# Substitutions in a nanobody designed against arsenate reductase

The target was arsenate reductase from a Chitinophagaceae bacterium.

Target sequence: MTKKNKVDFSFHDYKLEGISEKKLVHWCDQLGWETIFNKRSTTWRELGEAEQNKAVNQSAAIKLMMANNSIIKRPVIEIENRLLVGYNEDEIKRAIK

Starting nanobody, numbered sequentially rather than by an antibody scheme: QVQLVESGGGLVQPGGRLRLSCAASGFTFSRALMQWYRQSPGTERELVAAIVPGIGITDYGDSVKGRFTISRDNAKTTVYLEMNSLKPEDTATYYCSARYGSDLYWGRGTQVTVSS

Folding the sequences together gives this model.
């Protein structure tokens, strides 16, 4: 039995299970909302200028991401107190060793 | 309850090949980080290979890179280790492990012996 760690590994699939606002706030507090927010998503591009202009701070960004989960970057991986957002092969490889 | 059951170990000559399997149950396999470790008597357990769920990124220990391949089949909840160009130094007990949530799980291991 290996020593207990705080958070060993979580791979978040929020398209299938949704996401809690508390978790999204936590991620944004940790990395900044711009790091989490996917401006490359089709959903973002299709929102229209009025809605897009609301994405000016964390509170507004969280509202948009809660309403449209596909605006949140994927994958989100938590491993041993590290939070990895988006696809970065080298960063992910370093984290799983 | 979680089970990880390794199979496919055995005795093989240098240069030979083996394929290890690890059948998993009792947790959400498709979201688990799956790894292979190995340990020889008198040594520390070392990471051999890892495969990230969903996106399939893999990585390997330096001593096995280019010779071993990890893969997974979510439908069969099984992870594999293809071992090629085996060397006497690869002789060890090979353990399947899974990281899921705050838990780390281990199999009982399967012996691989590479000898003339």
């Amino acid at each position: 039995m290996t020593k207990k760690n705080k958070v060993d590994f979580s791979f978040h699939d929020y398209k299938l299970e949704g996401i809690s606002e508390k978790k999204l706030v936590h991620w944004c507090d940790q990395l900044g909302w711009e790091t989490i927010f996917n401006k490359r998503s089709t959903t973002w591009r299709e929102l229209g200028e009025a809605e897009q202009n609301k994405a000016v701070n964390q509170s507004a960004a969280i509202k948009l991401m809660m309403a449209n989960n596909s605006i949140i970057k994927r994958p989100v991986i938590e491993i041993e107190n590290r939070l990895l957002v988006g696809y970065n092969e080298d960063e992910i490889k370093r984290a799983i060793k | 309850q979680v089970q990880l059951v390794e199979s496919g170990g055995g005795l093989v000559q240098p240069g030979g090949r083996l394929r290890l399997s690890c059948a998993a149950s009792g947790f959400t396999f498709s979201r688990a980080l799956m790894q292979w470790y190995r340990q020889s008597p008198g040594t520390e357990r070392e990471l051999v290979a890892a495969i990230v769920p969903g996106i399939g990124i893999t990585d390997y220990g330096d001593s096995v890179k280019g010779r071993f391949t990890i893969s997974r089949d979510n439908a069969k909840t099984t992870v594999y280790l293809e071992m090629n160009s085996l060397k006497p130094e690869d002789t060890a007990t090979y353990y399947c492990s899974a990281r899921y949530g705050s838990d780390l799980y281990w199999g009982r291991g399967t012996q691989v012996t590479v000898s003339s």

Nothing here was measured; all structures and effects on binding are computed predictions.

## Variant 1: Gln35Met

In the prediction, the Gln35Met mutant looked like a step backward from the starting design. Gln35, in the binder's CDR1, had formed a hydrogen bond to the backbone of target Ile96. Methionine is similar in size but lacks the amide, and the variant could not be placed confidently on the target. Losing that bond was a plausible cause. The starting design remained the current lead.

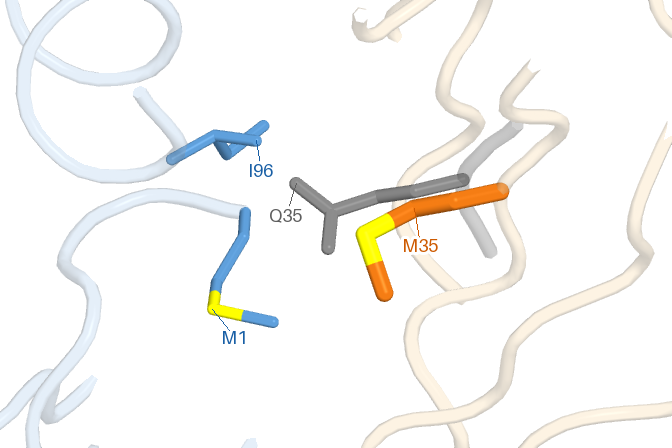
Gln35Met near target Met1 and Ile96, with the old side chain gray, the new one orange and target residues blue. Throughout, dashed lines are the polar contacts of just the one model drawn; the discussion ignores those that don't recur across predictions.

## Variant 2: Leu33Trp and Pro53Glu

The predicted binding outlook for Leu33Trp with Pro53Glu was negative. Leu33 in CDR1 had rested against target Phe9 and Ile96, and Pro53 in CDR2 against target Phe9 and Phe11. No reliable complex emerged, and the pair was dropped. A bulky indole may have crowded this hydrophobic patch, or a carboxylate may have been costly to bury there.

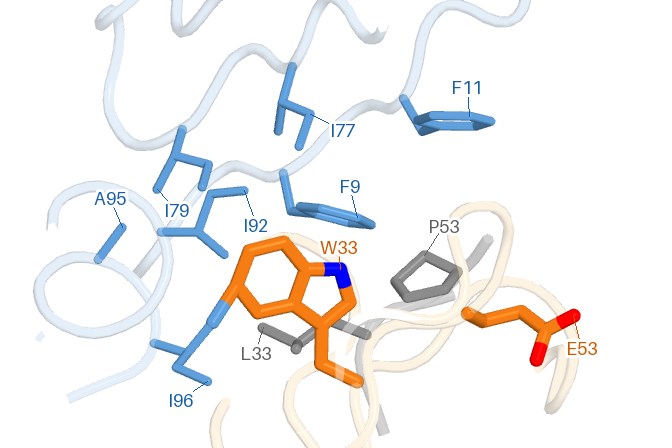
Leu33Trp and Pro53Glu among target residues including Phe9, Phe11 and Ile96.

## Variant 3: Ala50Arg, Ile57Arg and Asp59Glu

The sequence containing these CDR2 substitutions was predicted to bind more loosely and was set aside. Ala50 had contacted target Ile96, while Ile57 lay against target Tyr87, Glu89, Ile92 and Lys93. Asp59 had touched target Lys93 and formed a salt bridge with Lys97. The variant's placement was uncertain. Arginines may have been too large and too positive so near the target's lysines, although no single change could be blamed.

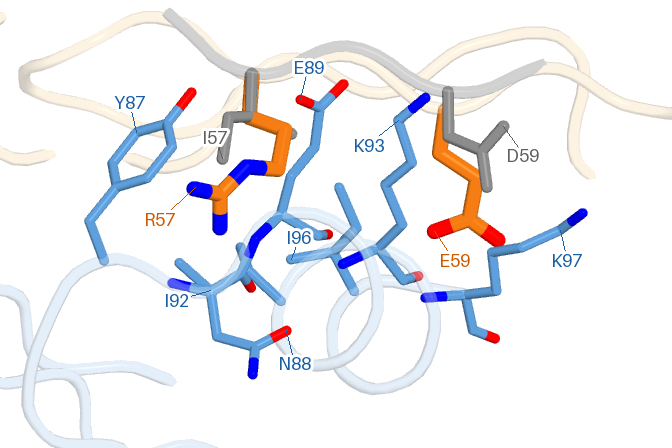
Ile57Arg and Asp59Glu laid onto the earlier design's pose, near target Tyr87, Glu89, Lys93 and Lys97.

## Variant 4: Leu33Ile, Tyr100Trp and Gly101Lys

As modelled, this triple mutant looked like a setback and was not kept. Leu33 had covered target Phe9 and Ile96. In CDR3, Tyr100 had only grazed target Phe9, while Gly101 made backbone-to-backbone hydrogen bonds with target Asp8 and Phe9. Isoleucine's branching or the larger CDR3 side chains could have disturbed this arrangement, but without a dependable structure the cause stayed open.

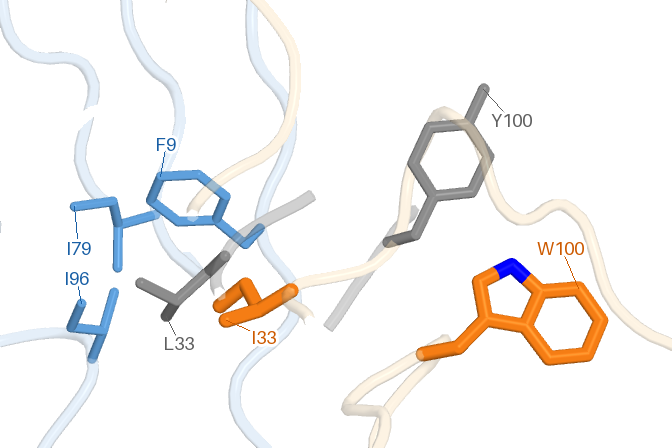
Leu33Ile and Tyr100Trp beside target Phe9, Ile79 and Ile96.

## Variant 5: Asp59Val

For Asp59Val, the computed binding outlook was unfavorable, so aspartate stayed. This CDR2 residue had sat against target Lys93 and Lys97, pairing its charge with the latter. Valine cannot make a salt bridge, and the variant found no convincing position on the target. Because the substitution came alone, it suggested that a negative charge was useful beside these lysines.

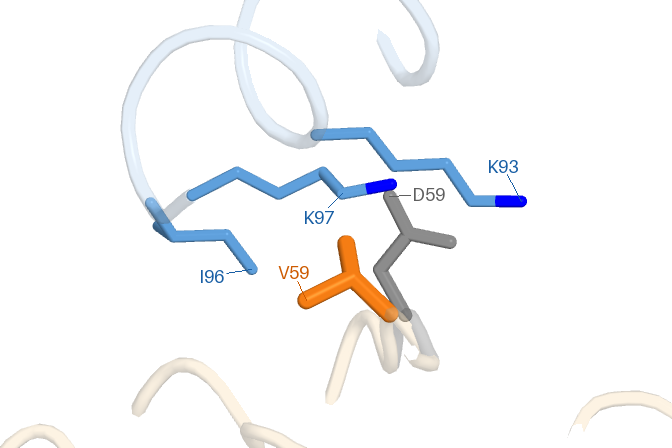
Asp59Val laid onto the earlier design's pose, with target Lys93, Ile96 and Lys97.

## Variant 6: Tyr100Arg

The sequence containing Tyr100Arg was expected to bind more loosely and was discarded. Tyr100 in CDR3 had made only glancing contact with target Phe9, yet replacing it left the whole complex uncertain. The contacts did not explain this. Perhaps the aromatic ring helped to hold the loop in shape.

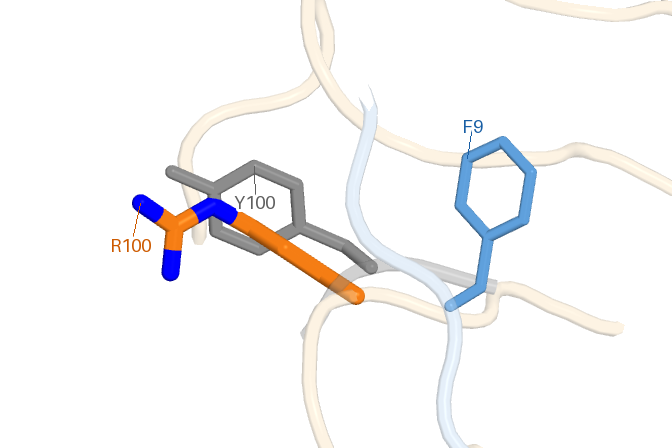
Tyr100Arg next to target Phe9.

## Variant 7: Ile57Leu

The Ile57Leu mutant looked like an improvement in the prediction and became the current lead. Ile57 in CDR2 had contacted target Tyr87, Glu89, Ile92 and Lys93. Leucine gave up Tyr87 but kept the others, which lie on a helix. Moving the branch point one carbon outward preserves size and hydrophobicity, so the benefit probably came from a shape better suited to that helix.

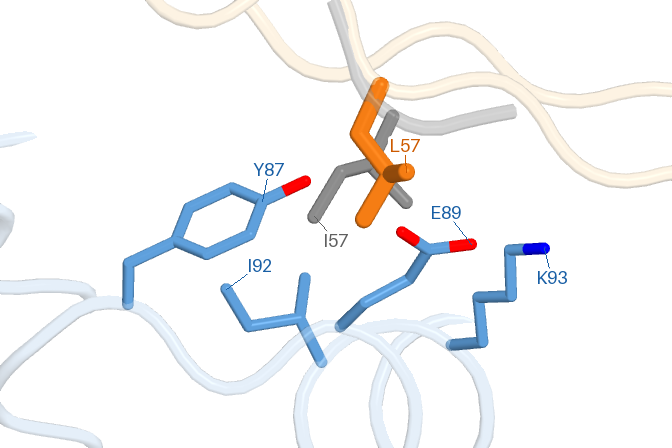
Ile57Leu with target Tyr87, Glu89, Ile92 and Lys93.

## Variant 8: Leu57Trp and Gly101Phe

The predicted binding outlook for Leu57Trp with Gly101Phe was strongly negative, and the current lead stood. Leu57 had fitted against target Glu89, Ile92 and Lys93, and the backbone of Gly101 had bonded to that of target Phe9. With large aromatic groups in both CDR2 and CDR3, no trustworthy arrangement was found. Either ring might have prevented a close approach.

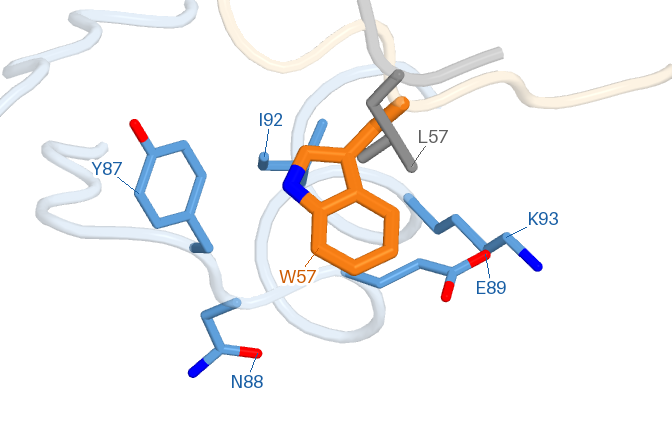
Leu57Trp near target Tyr87, Asn88, Glu89, Ile92 and Lys93.

## Variant 9: Ser102Ala

The sequence containing Ser102Ala was predicted to bind about as tightly as the current lead and was not adopted. Ser102 in CDR3 had lightly brushed target Lys4, Lys6, Val7 and Asp8, and alanine still skimmed Lys6 and Asp8. The serine hydroxyl therefore seemed to contribute little.

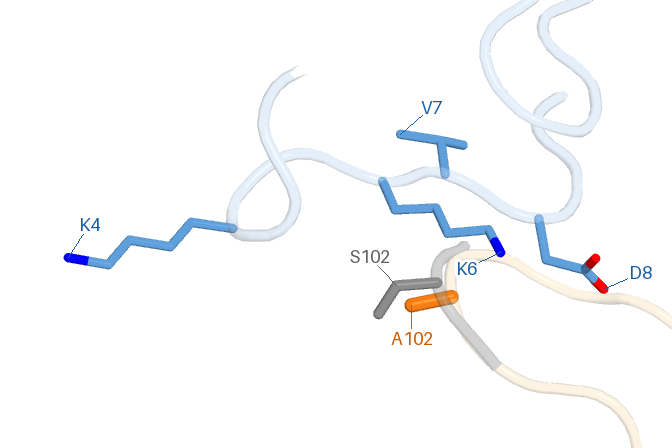
Ser102Ala beside target Lys4, Lys6, Val7 and Asp8.

## Variant 10: Arg31Leu

As computed, the Arg31Leu mutant looked like a step forward, and it became the current lead. Arg31 in CDR1 had formed a salt bridge with target Glu17. Leucine instead nestled against target Asp13, Leu16 and Glu17. Exposed salt bridges often yield little because water competes for both charges, so covering the nonpolar surface around target Leu16 may have been worth more.

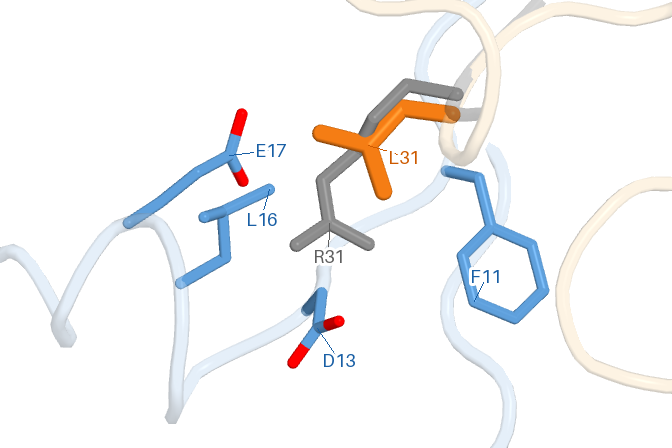
Arg31Leu with target Phe11, Asp13, Leu16 and Glu17.

## Variant 11: Gly54Pro

For Gly54Pro, the modelled binding outlook was far poorer, and glycine was retained. Gly54 in CDR2 had scarcely reached target Phe11, so lost contact hardly explained why the variant could not be positioned reliably. Glycine allows backbone angles that proline's ring forbids, making a distorted loop the likelier reason.

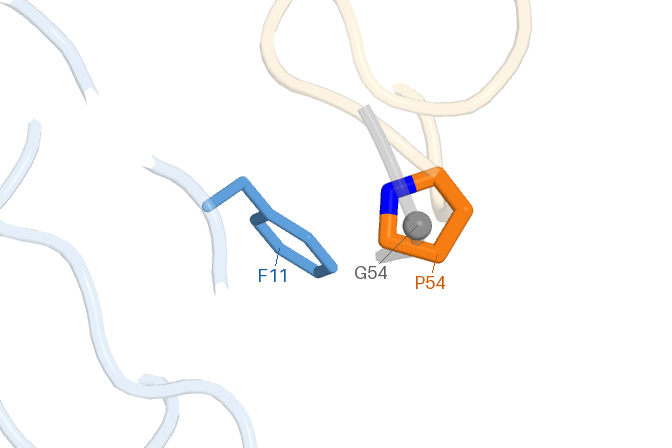
Gly54Pro next to target Phe11.

## Variant 12: Asp59Pro

The sequence containing Asp59Pro was predicted to bind far more loosely and was dropped. Asp59 had leaned on target Lys93 and formed a salt bridge with Lys97, whereas the variant had no well-defined binding mode. Like valine earlier, proline removed the charge. It also removed a backbone hydrogen-bond donor, which may have unsettled this end of CDR2.

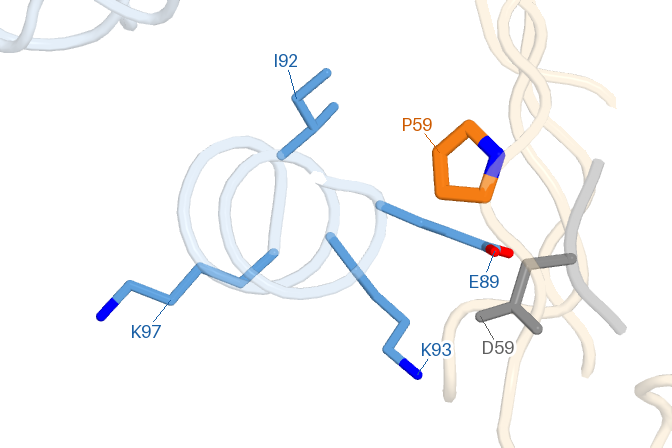
Asp59Pro near target Glu89, Ile92, Lys93 and Lys97.

## Variant 13: Leu33Ile and Val52Tyr

In the prediction, this double mutant looked like a large step backward, leaving the current lead unchanged. Leu33 had met target Phe9 and Ile96, and Val52 in CDR2 had met target Phe11 and Ile96. The new complex was too uncertain to interpret. Tyrosine may have overfilled this hydrophobic region, or isoleucine may have fitted it less well than leucine.

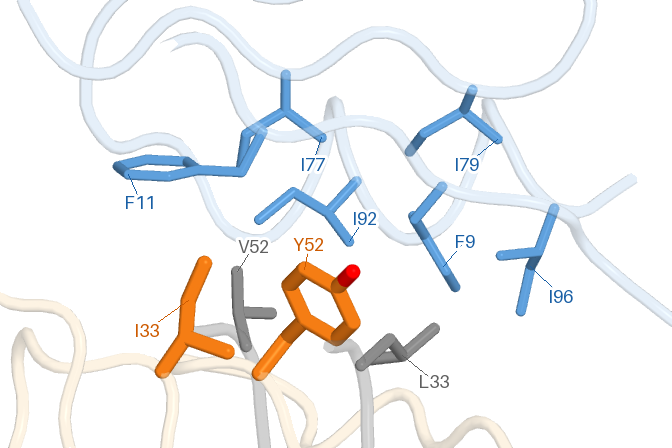
Val52Tyr and Leu33Ile among target residues including Phe9, Phe11 and Ile96.

## Variant 14: Leu33Lys, Ile55Tyr and Gly101Tyr

The computed binding outlook for this combination was sharply negative, and it was not carried forward. Leu33 had contacted target Phe9 and Ile96, and Ile55 in CDR2 had contacted target Phe11, Pro75 and Tyr87. Gly101 had paired with the backbone of target Asp8 and Phe9. No credible placement survived. Burying lysine's charge was one possible penalty, and crowding by either tyrosine was another.

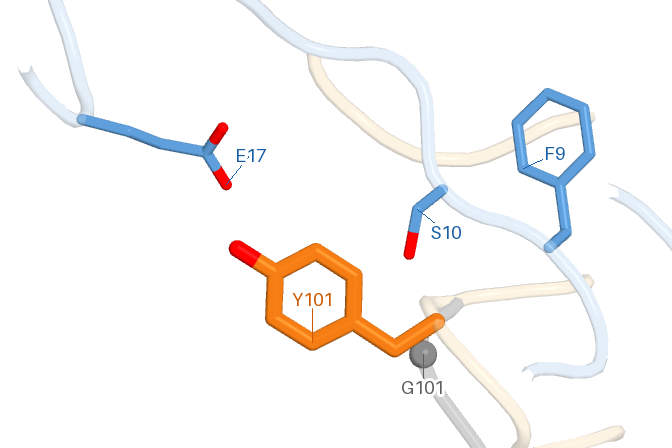
Gly101Tyr laid onto the earlier design's pose, with target Phe9, Ser10 and Glu17.

## Variant 15: Ser102Tyr and Leu104His

The sequence containing these CDR3 substitutions was predicted to bind more tightly and became the current lead. In the preceding lead, Ser102 had formed a hydrogen bond to the backbone of target Lys6. Tyrosine instead spread along target Asn5, Lys6 and Val7. His104, like leucine, stayed marginal to target Asp8, while binder Arg99 gained contact with target Ile79. The broad ring offered the most visible explanation, but its contribution was not isolated.

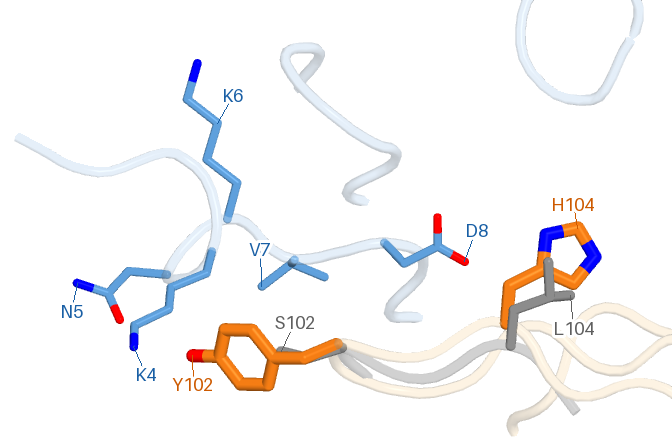
Ser102Tyr and Leu104His beside target Lys4, Asn5, Lys6, Val7 and Asp8.

## Variant 16: Pro53Val, Asp59Glu and Gly101Arg

As modelled, this triple mutant looked like an improvement, and it became the current lead. In CDR2, Val53 made no consistent contact where proline had touched target Phe9 and Phe11. Glu59 lay against target Lys93, Ile96 and Lys97 but lacked aspartate's salt bridge to Lys97, which now paired with binder Asp62. In CDR3, Arg101 preserved the backbone hydrogen bonds to target Asp8 and Phe9 and added a salt bridge to Glu17.

Elsewhere, binder Leu31 gained contact with target Phe11, and binder Ala50 with target Ile96. The gains apparently outweighed the losses, though no single substitution could take the credit. The result also showed that the backbone pairing at position 101 did not require glycine.

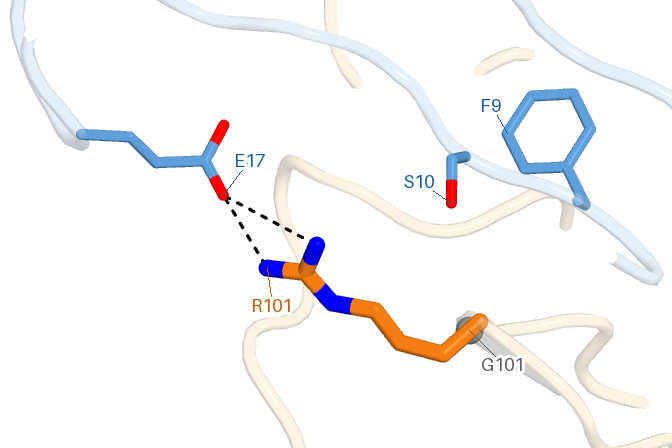
Gly101Arg with target Phe9, Ser10 and Glu17.

## Variant 17: Ala32Ser

The predicted binding outlook for Ala32Ser was roughly neutral, so alanine stayed. Both residues made only faint contact with target Phe9 from CDR1. The added hydroxyl apparently neither found a partner on the target nor got in the way.

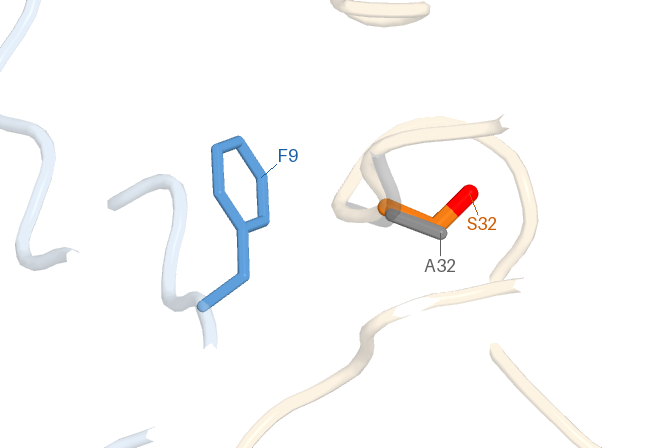
Ala32Ser next to target Phe9.

## Variant 18: Ser30Met

The sequence containing Ser30Met was expected to bind with much the same tightness and was not kept. Ser30 in CDR1 had just reached target Phe11 and Leu16, and methionine merely grazed Phe11. A longer hydrophobic side chain seemed to offer little when it did not settle against the surface.

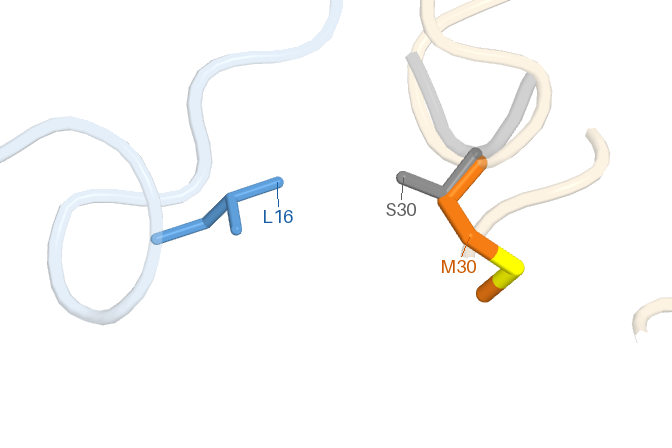
Ser30Met next to target Leu16.

## Variant 19: Ser30Tyr, Leu31Ile and Tyr102Asn

In the prediction, this triple mutant looked like a step backward, and the current lead held. Tyr30 made firmer contact than serine had, resting on target Asp13 and Leu16. However, Ile31 kept only target Phe11, losing Leu16 and Glu17. Asn102 merely skimmed target Lys6, Val7 and Asp8, where tyrosine had covered Lys4 through Val7. Binder Arg99 also lost its hydrogen bond to the backbone of target Asp8. Together, these losses probably exceeded any gain at position 30.

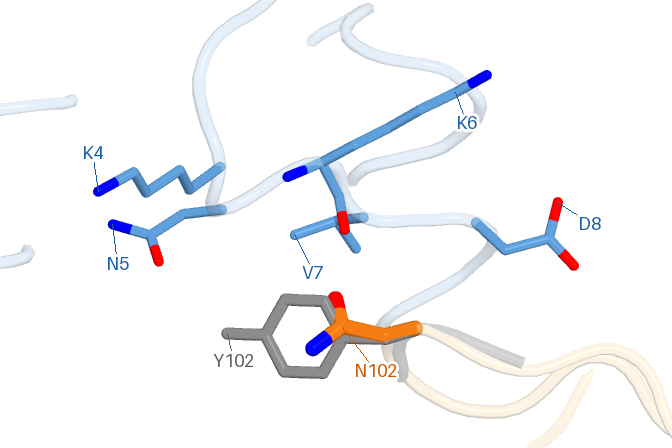
Tyr102Asn beside target Lys4, Asn5, Lys6, Val7 and Asp8.

## The final design

Variant 16 was the best overall, carrying Arg31Leu, Pro53Val, Ile57Leu, Asp59Glu, Gly101Arg, Ser102Tyr and Leu104His. It was predicted to be far better than the starting nanobody, with a confidently modelled interface.

Final sequence: QVQLVESGGGLVQPGGRLRLSCAASGFTFSLALMQWYRQSPGTERELVAAIVVGIGLTEYGDSVKGRFTISRDNAKTTVYLEMNSLKPEDTATYYCSARYRYDHYWGRGTQVTVSS

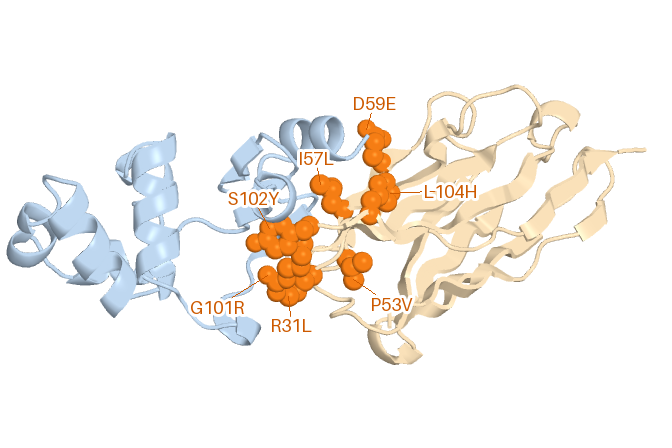
The final complex, with the target pale blue, the binder pale orange and side chains that differ from the start as orange spheres.

## What this target wants from a binder

The predictions favored compact nonpolar side chains over target Phe9, Phe11 and Ile96, supplied by binder Leu33, Ala50, Val52 and Ile55. Leucine also suited position 31, near target Leu16, and position 57, against the helix bearing target Ile92. These were the only gains traced to single substitutions.

Around that core, the predictions favored matched polar groups: binder Gln35 for the backbone of target Ile96, and acidic residues at 59 and 62 near target Lys97, which binder Leu47 also touched. In the best design, Arg99 paired with target Asp8 and Glu80, while Arg101 reached target Glu17 and bonded to the backbone of Asp8 and Phe9. Tyr102 supplied a broad surface for target Lys4 through Val7.

The predictions argued against proline at binder positions 54 and 59, valine at 59, methionine at 35 and arginine at 100. Combinations that put aromatic or charged side chains at 33, 50, 52, 53, 55 or 57 also fared poorly, so those positions appeared best kept aliphatic and modest in size.